Fitting a helical minibinder to a Streptomyces ATP-binding protein

A surface that mixes oily and charged side chains poses two problems at once. A binder has to cover the hydrophobic parts closely enough to exclude water, yet any charged group it buries along the way needs a new partner. The site on this Streptomyces ATP-binding protein is such a surface, mostly helical, with leucines and a valine set among arginines and aspartates.

The target sequence: MRGVPARAAEARNFVHDLLHRTASPVDDLALVDALLVTTELVTNAQRHAGGLTGFTARIVDGYLELAVEDGSEHCPTAPAPRRPGTTGGYGWPLIQRLARTVDIALTATGKTIRVTLPL

The starting binder, 76 residues long: SKEELEERFEHLLFLKEAAIRMKDEIEEEYKEDPDLSEEEKKRDKKILKYIENYIKRLDKKMEEIAKELKEVEENQ

Co-folded model of the target and the binder:
Amino acid sequence: MRGVPARAAEARNFVHDLLHRTASPVDDLALVDALLVTTELVTNAQRHAGGLTGFTARIVDGYLELAVEDGSEHCPTAPAPRRPGTTGGYGWPLIQRLARTVDIALTATGKTIRVTLPL
Amino acid sequence: SKEELEERFEHLLFLKEAAIRMKDEIEEEYKEDPDLSEEEKKRDKKILKYIENYIKRLDKKMEEIAKELKEVEENQ
Repeated sequence: MRGVPARAAEARNFVHDLLHRTASPVDDLALVDALLVTTELVTNAQRHAGGLTGFTARIVDGYLELAVEDGSEHCPTAPAPRRPGTTGGYGWPLIQRLARTVDIALTATGKTIRVTLPL
Repeated sequence: SKEELEERFEHLLFLKEAAIRMKDEIEEEYKEDPDLSEEEKKRDKKILKYIENYIKRLDKKMEEIAKELKEVEENQ
């Protein structure tokens, strides 16, 4: 049994299906916002922490709650300057602009980044 | 206010740029395609359509803000 997505695509599909199962319809703009944040959280764990050790998504009181666990105690910071010809590096400011709340908790084995998004 | 309109425009532009990058990354995954299941490919194609519509809606909002900015400048 696998409880952790191996790729951003798996996480996006899980969130897509979750948001379509809700009793209340989710606006397409909010759906894509959620997919953008999901992709950046997973990609951040893959690039900087060697992968995810946990992933949860659930809907609480009209908000999407996302949590990503990884094995790194390094907290995200402002992105480093990007070199020409590279991709990525926009993830943390994107999360900060779209999320209602962001919480980072250190754990015995790494960290959990928990965000909530308005739906 | 003019400043509020400019901030909203820049916010939408930032989101549009992020959405274009996600779209490009998903399209590259399809071309390389070593490990995606058929169900994952099908869902990602739906997600690409959502992203395309998202970008179109952001463009429309930015055009509306640009019109408002021109009206504010002309009335000064």

The binder met the target with two helices. In each round, a script made one or two edits to the working design, meaning the best binder up to that point. All structures and binding effects described here were predicted by a model, and none is an experimental result.

Round 1 combined Phe14→Met and Arg21→Lys in the binder's first helix. Phe14 had rested on target Pro93, Leu94 and Arg97, and Arg21 on target Tyr90. Predicted binding hardly moved, so neither edit was kept. Met14 traded Arg97 for Tyr90, while Lys21 sat near the similarly positive target Arg47. The edits may each have been neutral, or may have offset one another.

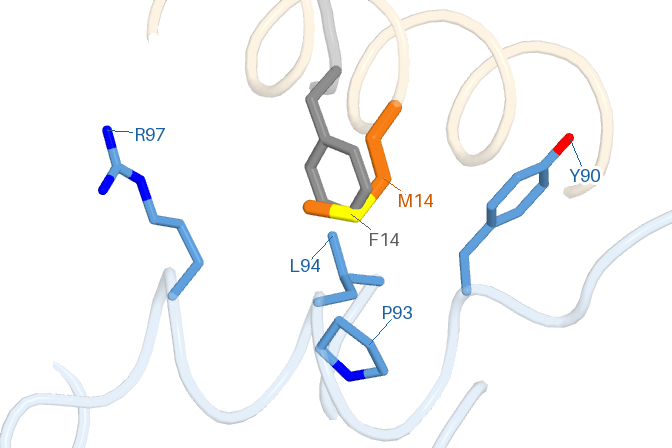
Binder Phe14→Met, with the old side chain in gray, the new one in orange, and target Tyr90, Pro93, Leu94 and Arg97 in blue. The close-ups each come from a single predicted structure, whose polar contacts are dashed; the description keeps to bonds found in a majority of the models.

Round 2 tried Tyr54→Met in the second helix. The tyrosine had lain against target Leu29, Val32 and Leu36 and hydrogen-bonded to target Asp33. This variant was predicted to bind far worse and was dropped. It could not be placed reliably on the target, so its contacts were unknown. Methionine has neither a broad ring nor a hydroxyl, and probably could not replace a residue that served both the oily patch and the adjacent acid.

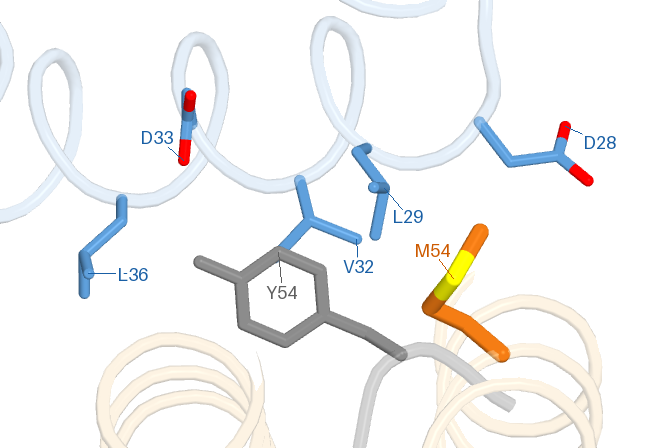
Binder Tyr54→Met with target Asp28, Leu29, Val32, Asp33 and Leu36.

Round 3 paired Phe14→Met with Arg43→Thr. Phe14 still lay on the patch around target Leu94, while Arg43, in the second helix, touched target Asn13 and formed a salt bridge with target Asp17. The pair came out ahead in the prediction and became the working design. Met14 kept the old contacts and added target Tyr90, and Thr43 settled against target Asn13 and His16. Elsewhere, binder Glu17 gained a hydrogen bond to Tyr90, and binder Arg21 a salt bridge to target Glu40. These gains plausibly outweighed the lost Asp17 pairing, though neither edit could be credited alone.

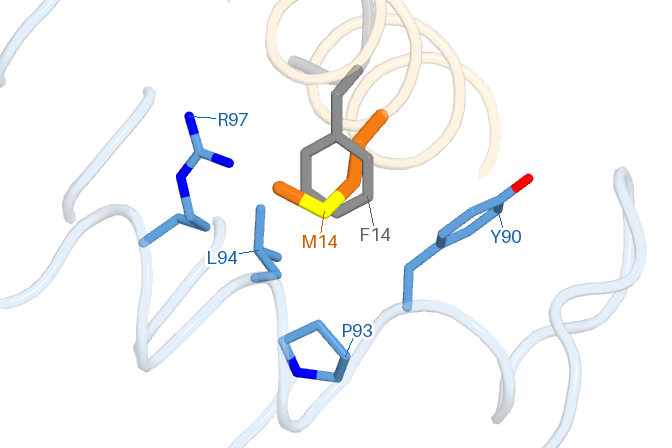
Binder Phe14→Met beside target Tyr90, Pro93, Leu94 and Arg97.

Round 4 brought Glu10→Ile and Glu17→Asn to the first helix. Glu10 had no regular partner, whereas Glu17 leaned on and hydrogen-bonded to target Tyr90. The prediction was essentially level, and the working design stood. Neither new residue held a contact, and binder Met14 slipped off target Pro93. The Glu17 hydrogen bond was apparently dispensable, as exposed ones often are when water can substitute.

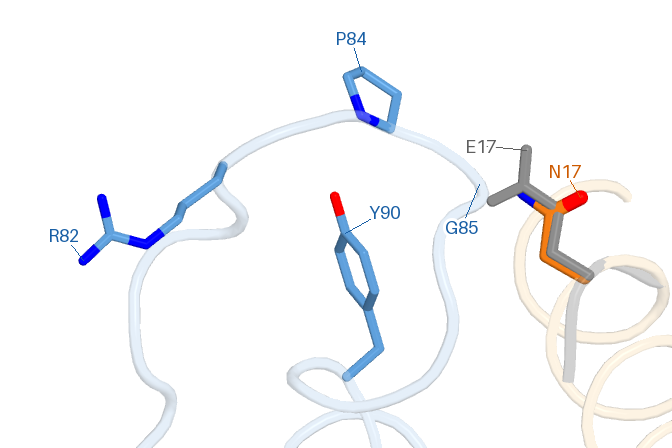
Binder Glu17→Asn with target Arg82, Pro84, Gly85 and Tyr90.

In round 5 the edits were Met22→His and Glu39→Phe. Met22, in the first helix, had nestled against target Leu35 and Leu36, while Glu39, in the second, made no lasting contact. Together they were predicted to diminish binding sharply and were discarded. His22 left Leu35, touched target Leu36 and Thr39, and hydrogen-bonded to target Glu40. Phe39 only grazed target Asn13 and Asp17. Placing a polar ring by the leucines probably cost more than the hydrogen bond repaid, although Phe39 may have contributed.

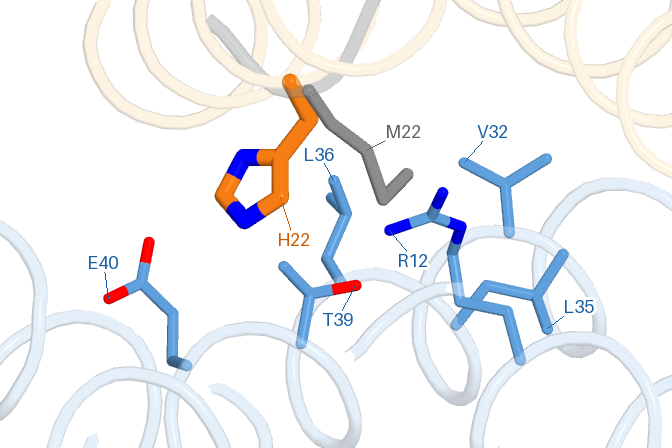
Binder Met22→His among target Arg12, Val32, Leu35, Leu36, Thr39 and Glu40.

Round 6 tested Ala19→Leu, at a first-helix position that just reached target Leu36. The variant was predicted to bind worse and was set aside. Leucine merely brushed target Val32 and Leu36. Some contacts formed elsewhere, but binder Leu15 lost target Leu98, and binder Glu17 lost target Tyr90. The extra bulk may have shifted the helix without filling any useful space.

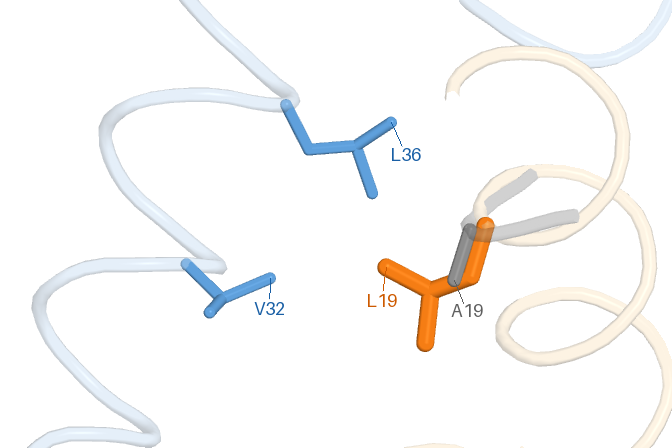
Binder Ala19→Leu next to target Val32 and Leu36.

Round 7 made two charge-preserving edits, Arg21→Lys and Glu29→Asp. The original residues had formed salt bridges with target Glu40 and Arg12, respectively. The design came out about even in the prediction and was not adopted. Both bridges disappeared, leaving Lys21 faintly touching target Gly89, and Asp29 skimming target Ala9 and Arg12. Those charge pairs seemed to add little net benefit.

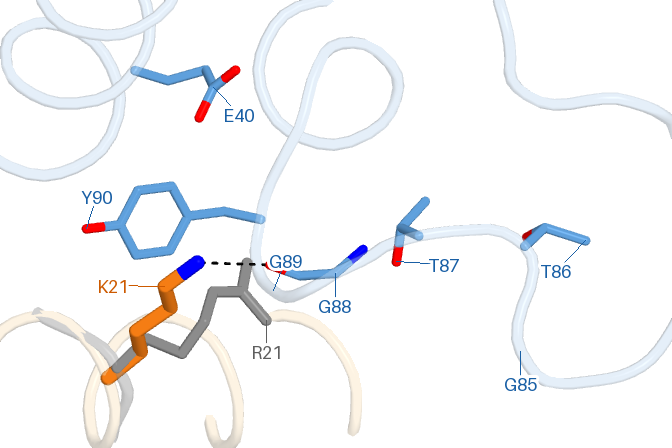
Binder Arg21→Lys with target Glu40 and the stretch from Gly85 to Tyr90.

Round 8 joined Leu36→Pro, in the binder's loop, with Tyr50→Ile in its second helix. The leucine had lightly touched target Arg7 and Ala9. Tyr50 had contacted target His20, Asp28 and Leu31, with a hydrogen bond to His20. The pair came out behind in the prediction and was rejected. Ile50 kept Asp28 and Leu31 but lost His20, Pro36 found no partner, and binder Asp33 lost a salt bridge to target Arg7. Proline could have distorted the loop, or the branched isoleucine could have fitted poorly.

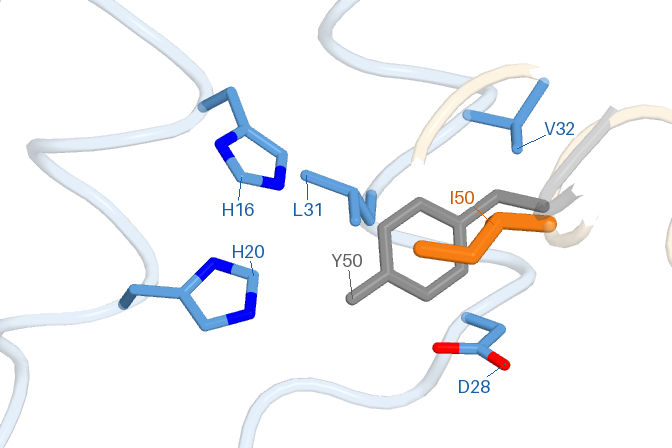
Binder Tyr50→Ile with target His16, His20, Asp28, Leu31 and Val32.

Round 9 introduced Glu17→Tyr and Thr43→His. Glu17 had engaged target Tyr90, and Thr43 had sat against target Asn13 and His16. These edits were predicted to diminish binding and went no further. Tyr17 made no persistent contact, His43 retained only Asn13, and binder Tyr50 separated from target His20. Since losing Glu17 had been tolerated earlier, an awkward fit of the histidine ring was a reasonable suspect.

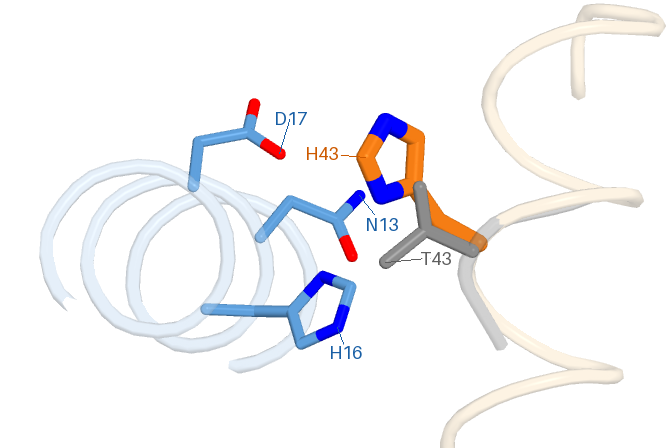
Binder Thr43→His beside target Asn13, His16 and Asp17.

Round 10 neutralized two second-helix acids with Glu39→Gln and Glu40→Gln. Binder Glu39 had no fixed partner. Binder Glu40 formed a salt bridge with target Arg7 and touched target Asn13, but also lay near the negative target Glu10. Predicted binding stayed about the same, and the glutamates remained. Gln39 was unengaged and Gln40 just skimmed Asn13, so losing an attraction and a repulsion together may have balanced out.

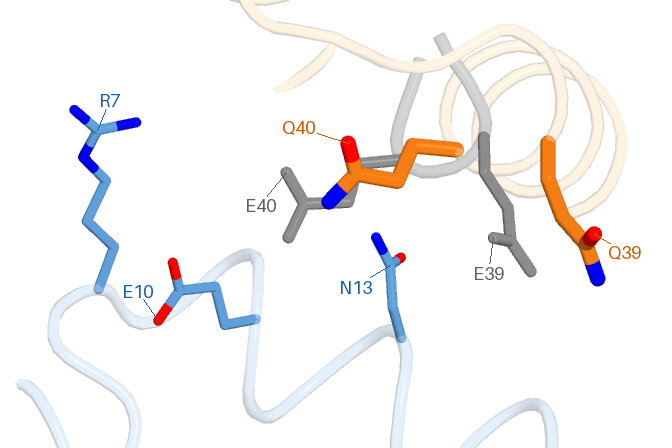
Binder Glu39→Gln and Glu40→Gln with target Arg7, Glu10 and Asn13.

Round 11 tried Leu36→Lys and Glu39→Leu. The binder's loop leucine had grazed target Arg7 and Ala9, while Glu39 held on to nothing. There was no appreciable change in predicted binding, and the working design was retained. Lys36 put a positive charge near Arg7, and Leu39 found no consistent contact. Both positions were probably exposed enough to accommodate these swaps.

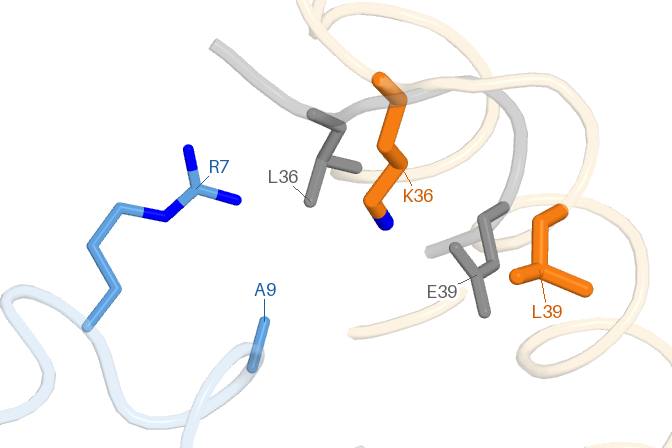
Binder Leu36→Lys and Glu39→Leu with target Arg7 and Ala9.

Round 12 changed the first helix with Glu7→Tyr and Ile26→Val. Glu7 had lacked a stable contact, and Ile26 had pressed against target Arg12. The pair was predicted to boost binding and was carried forward. Tyr7 lay against target Arg97. Val26 scarcely reached Arg12, which gained a salt bridge from binder Glu25, and binder Glu29 met target Ala9. Several polar links lapsed, including the one from binder Arg21 to target Glu40. A ring against Arg97, more room around Arg12, or both could explain the gain.

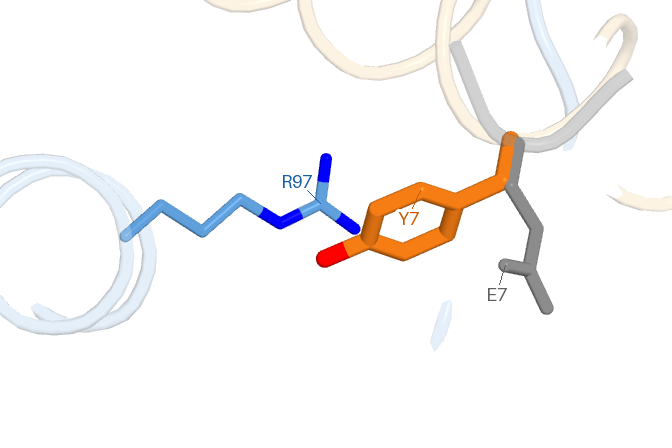
Binder Glu7→Tyr beside target Arg97.

Round 13 combined Arg21→Tyr and Glu25→Asn. By then Arg21 rested on and hydrogen-bonded to target Tyr90, while Glu25 paired with target Arg12. The variant came out far behind in the prediction and was abandoned. Tyr21 lay against target Thr87 and Gly88, and Asn25 lost touch with the target. Either the ring's placement or the missing salt bridge might have been responsible.

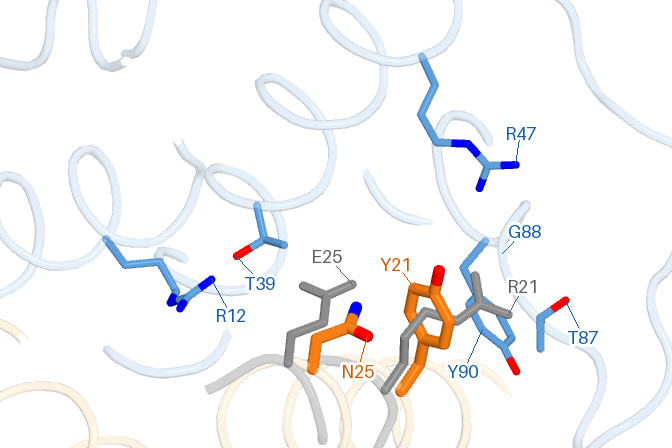
Binder Arg21→Tyr and Glu25→Asn with target Arg12, Thr39, Arg47, Thr87, Gly88 and Tyr90.

Round 14 put Arg21→Tyr together with Ile51→Leu. Arg21 again started on target Tyr90, and Ile51, in the second helix, had only glancing contact with target Val32. The design was predicted to bind much worse and was not kept. Tyr21 again met target Thr87 and Gly88, and Leu51 behaved much like isoleucine, while binder Ile47 and Tyr50 lost packing against target His16 and His20. As the edit shared by two large setbacks, Tyr21 was the likelier cause, perhaps because its rigid ring disturbed the binder's seating.

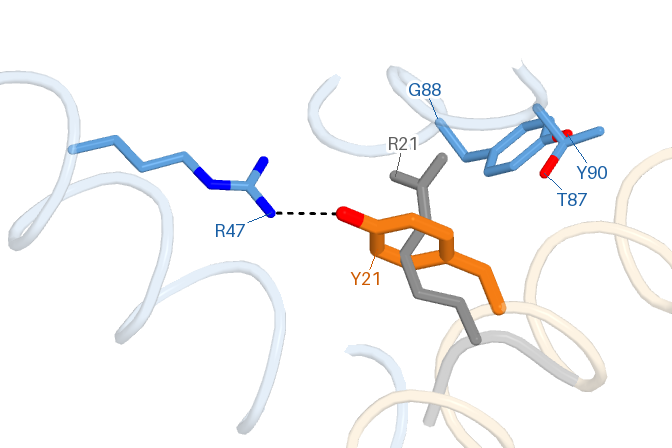
Binder Arg21→Tyr among target Arg47, Thr87, Gly88 and Tyr90.

Round 15 made the single edit Glu10→Asp, shortening a binder side chain that now brushed target Arg97. The prediction barely shifted, so Glu10 stayed. Asp10 had no regular partner, and binder His11 picked up a hydrogen bond to Arg97. As in round 4, position 10 appeared peripheral.

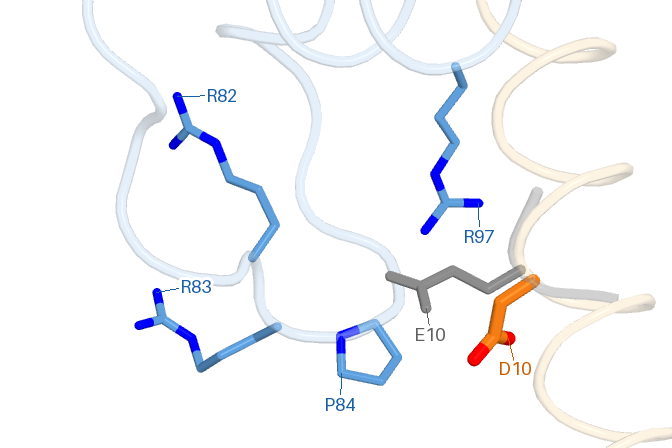
Binder Glu10→Asp with target Arg82, Arg83, Pro84 and Arg97.

Round 16 tested Val26→Trp, where the valine had been just within reach of target Arg12. The edit was predicted to diminish binding greatly and was discarded. Tryptophan made fuller contact with Arg12, but on the other helix binder Thr43 lost target Asn13, Ile47 lost target Leu35, and Tyr50 lost its hydrogen bond to target His20. The large ring probably acted as a wedge, improving a local contact at the expense of the wider fit.

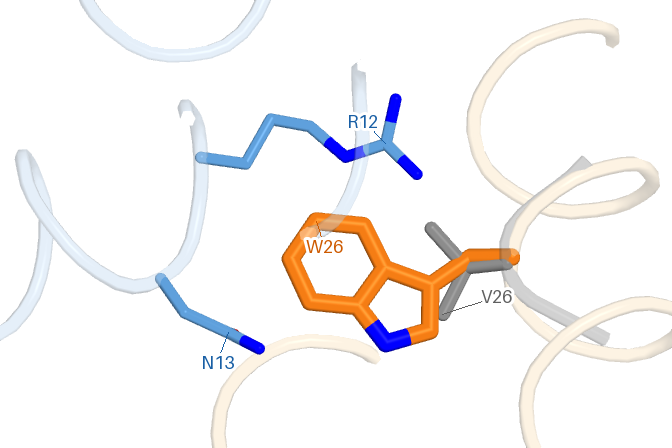
Binder Val26→Trp next to target Arg12 and Asn13.

Round 17 tried Tyr50→Ala. The tyrosine had touched target His20, Asp28 and Leu31 and hydrogen-bonded to His20. This variant was predicted to bind better and became the working design. Ala50 only skimmed target Asp28, Leu31 and Val32, but binder Ile51 now sat firmly on Val32, and binder Asn53 hydrogen-bonded to Asp28. Removing bulk may have let the helix settle closer, and alanine also favors helical structure. The isoleucine of round 8 would have offered less of either advantage.

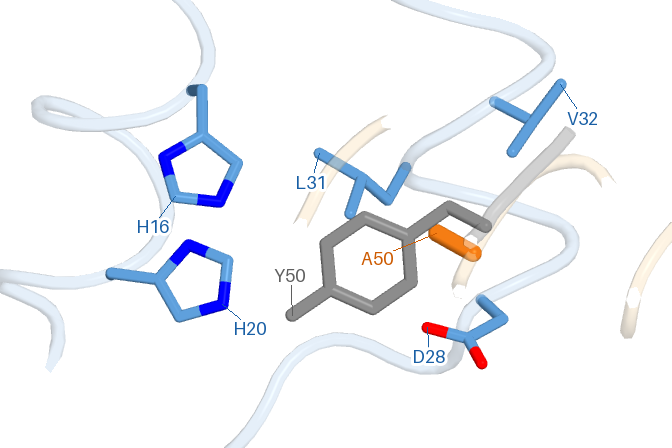
Binder Tyr50→Ala with target His16, His20, Asp28, Leu31 and Val32.

In round 18, His11→Trp replaced a first-helix residue that leaned on target Arg97. The two designs were roughly tied in the prediction, and histidine stayed. Trp11 spread across target Leu94, Arg97 and Leu98, and binder Leu15 gained Leu94, but binder Met14 lost Arg97. The contacts did not clearly explain why broader coverage brought no benefit.

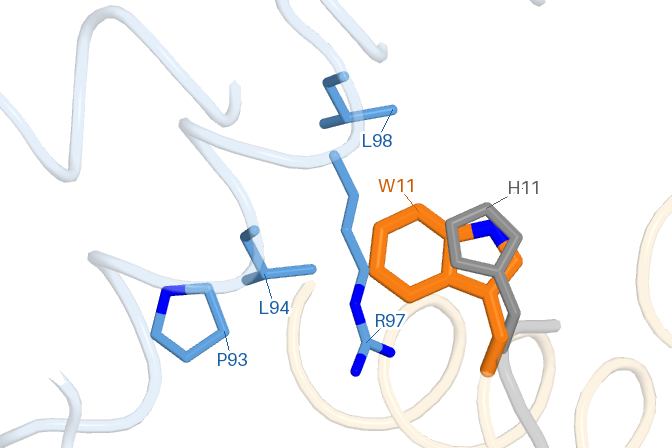
Binder His11→Trp beside target Pro93, Leu94, Arg97 and Leu98.

Round 19 paired Arg21→Ile with Asn53→Ser. At this stage Arg21 hydrogen-bonded to target Thr87, and Asn53 to target Asp28. Predicted binding was little changed, and the edits were not taken up. Ile21 and binder Ala18 both met target Tyr90, while Ser53 hardly reached Asp28. New hydrophobic contact may have compensated for the lost hydrogen bonds.

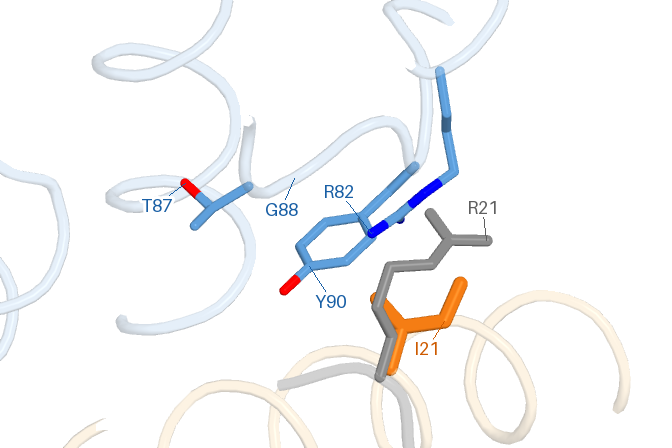
Binder Arg21→Ile with target Arg82, Thr87, Gly88 and Tyr90.

The best design overall was the one from round 17, carrying Glu7→Tyr, Phe14→Met, Ile26→Val, Arg43→Thr and Tyr50→Ala. It was predicted to bind far better than the starting design, and its interface was modelled with confidence.

Its sequence: SKEELEYRFEHLLMLKEAAIRMKDEVEEEYKEDPDLSEEEKKTDKKILKAIENYIKRLDKKMEEIAKELKEVEENQ

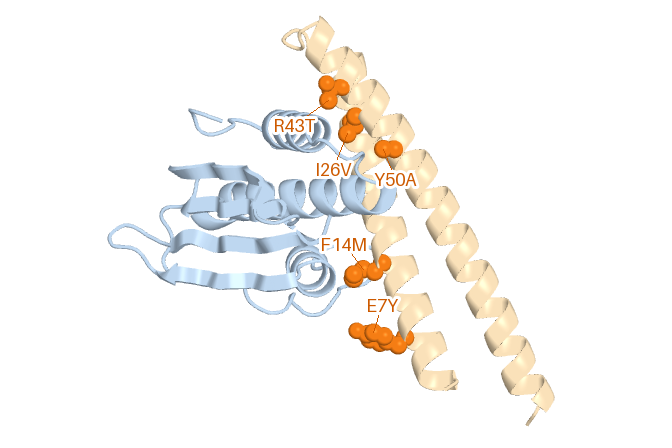
The whole final complex, with the target in pale blue, the binder in pale orange, and side chains that differ from the start as orange spheres.

The predictions favored a binder with hydrophobic side chains over the target's Leu29, Val32, Leu35 and Leu36. Binder Tyr54 had the clearest support, offering a ring to that patch and a hydrogen bond to target Asp33, while nonpolar Met22, Ile47 and Ile51 completed the cover. Binder Met14 and Leu15 occupied the patch around target Tyr90, Leu94 and Leu98, with rings at binder positions 7 and 11 against target Arg97.

Around these patches, the favored design matched charges: binder Glu25 and Glu29 with target Arg12, binder Asp33 with target Arg7, and binder Arg57 with target Asp27. Individual polar links were often expendable, however, and some were never directly tested. Compact residues appeared to suit the remaining close approaches, with alanine at binder positions 19 and 50 and, on the evidence of paired edits, valine at 26 and threonine at 43.

The predictions argued against methionine at binder position 54, leucine at 19 and tryptophan at 26. Less directly, they disfavored tyrosine at 21 and histidine at 22 or 43. Overall, they favored covering the target's oily patches while keeping neighboring side chains small enough for both helices to sit against it.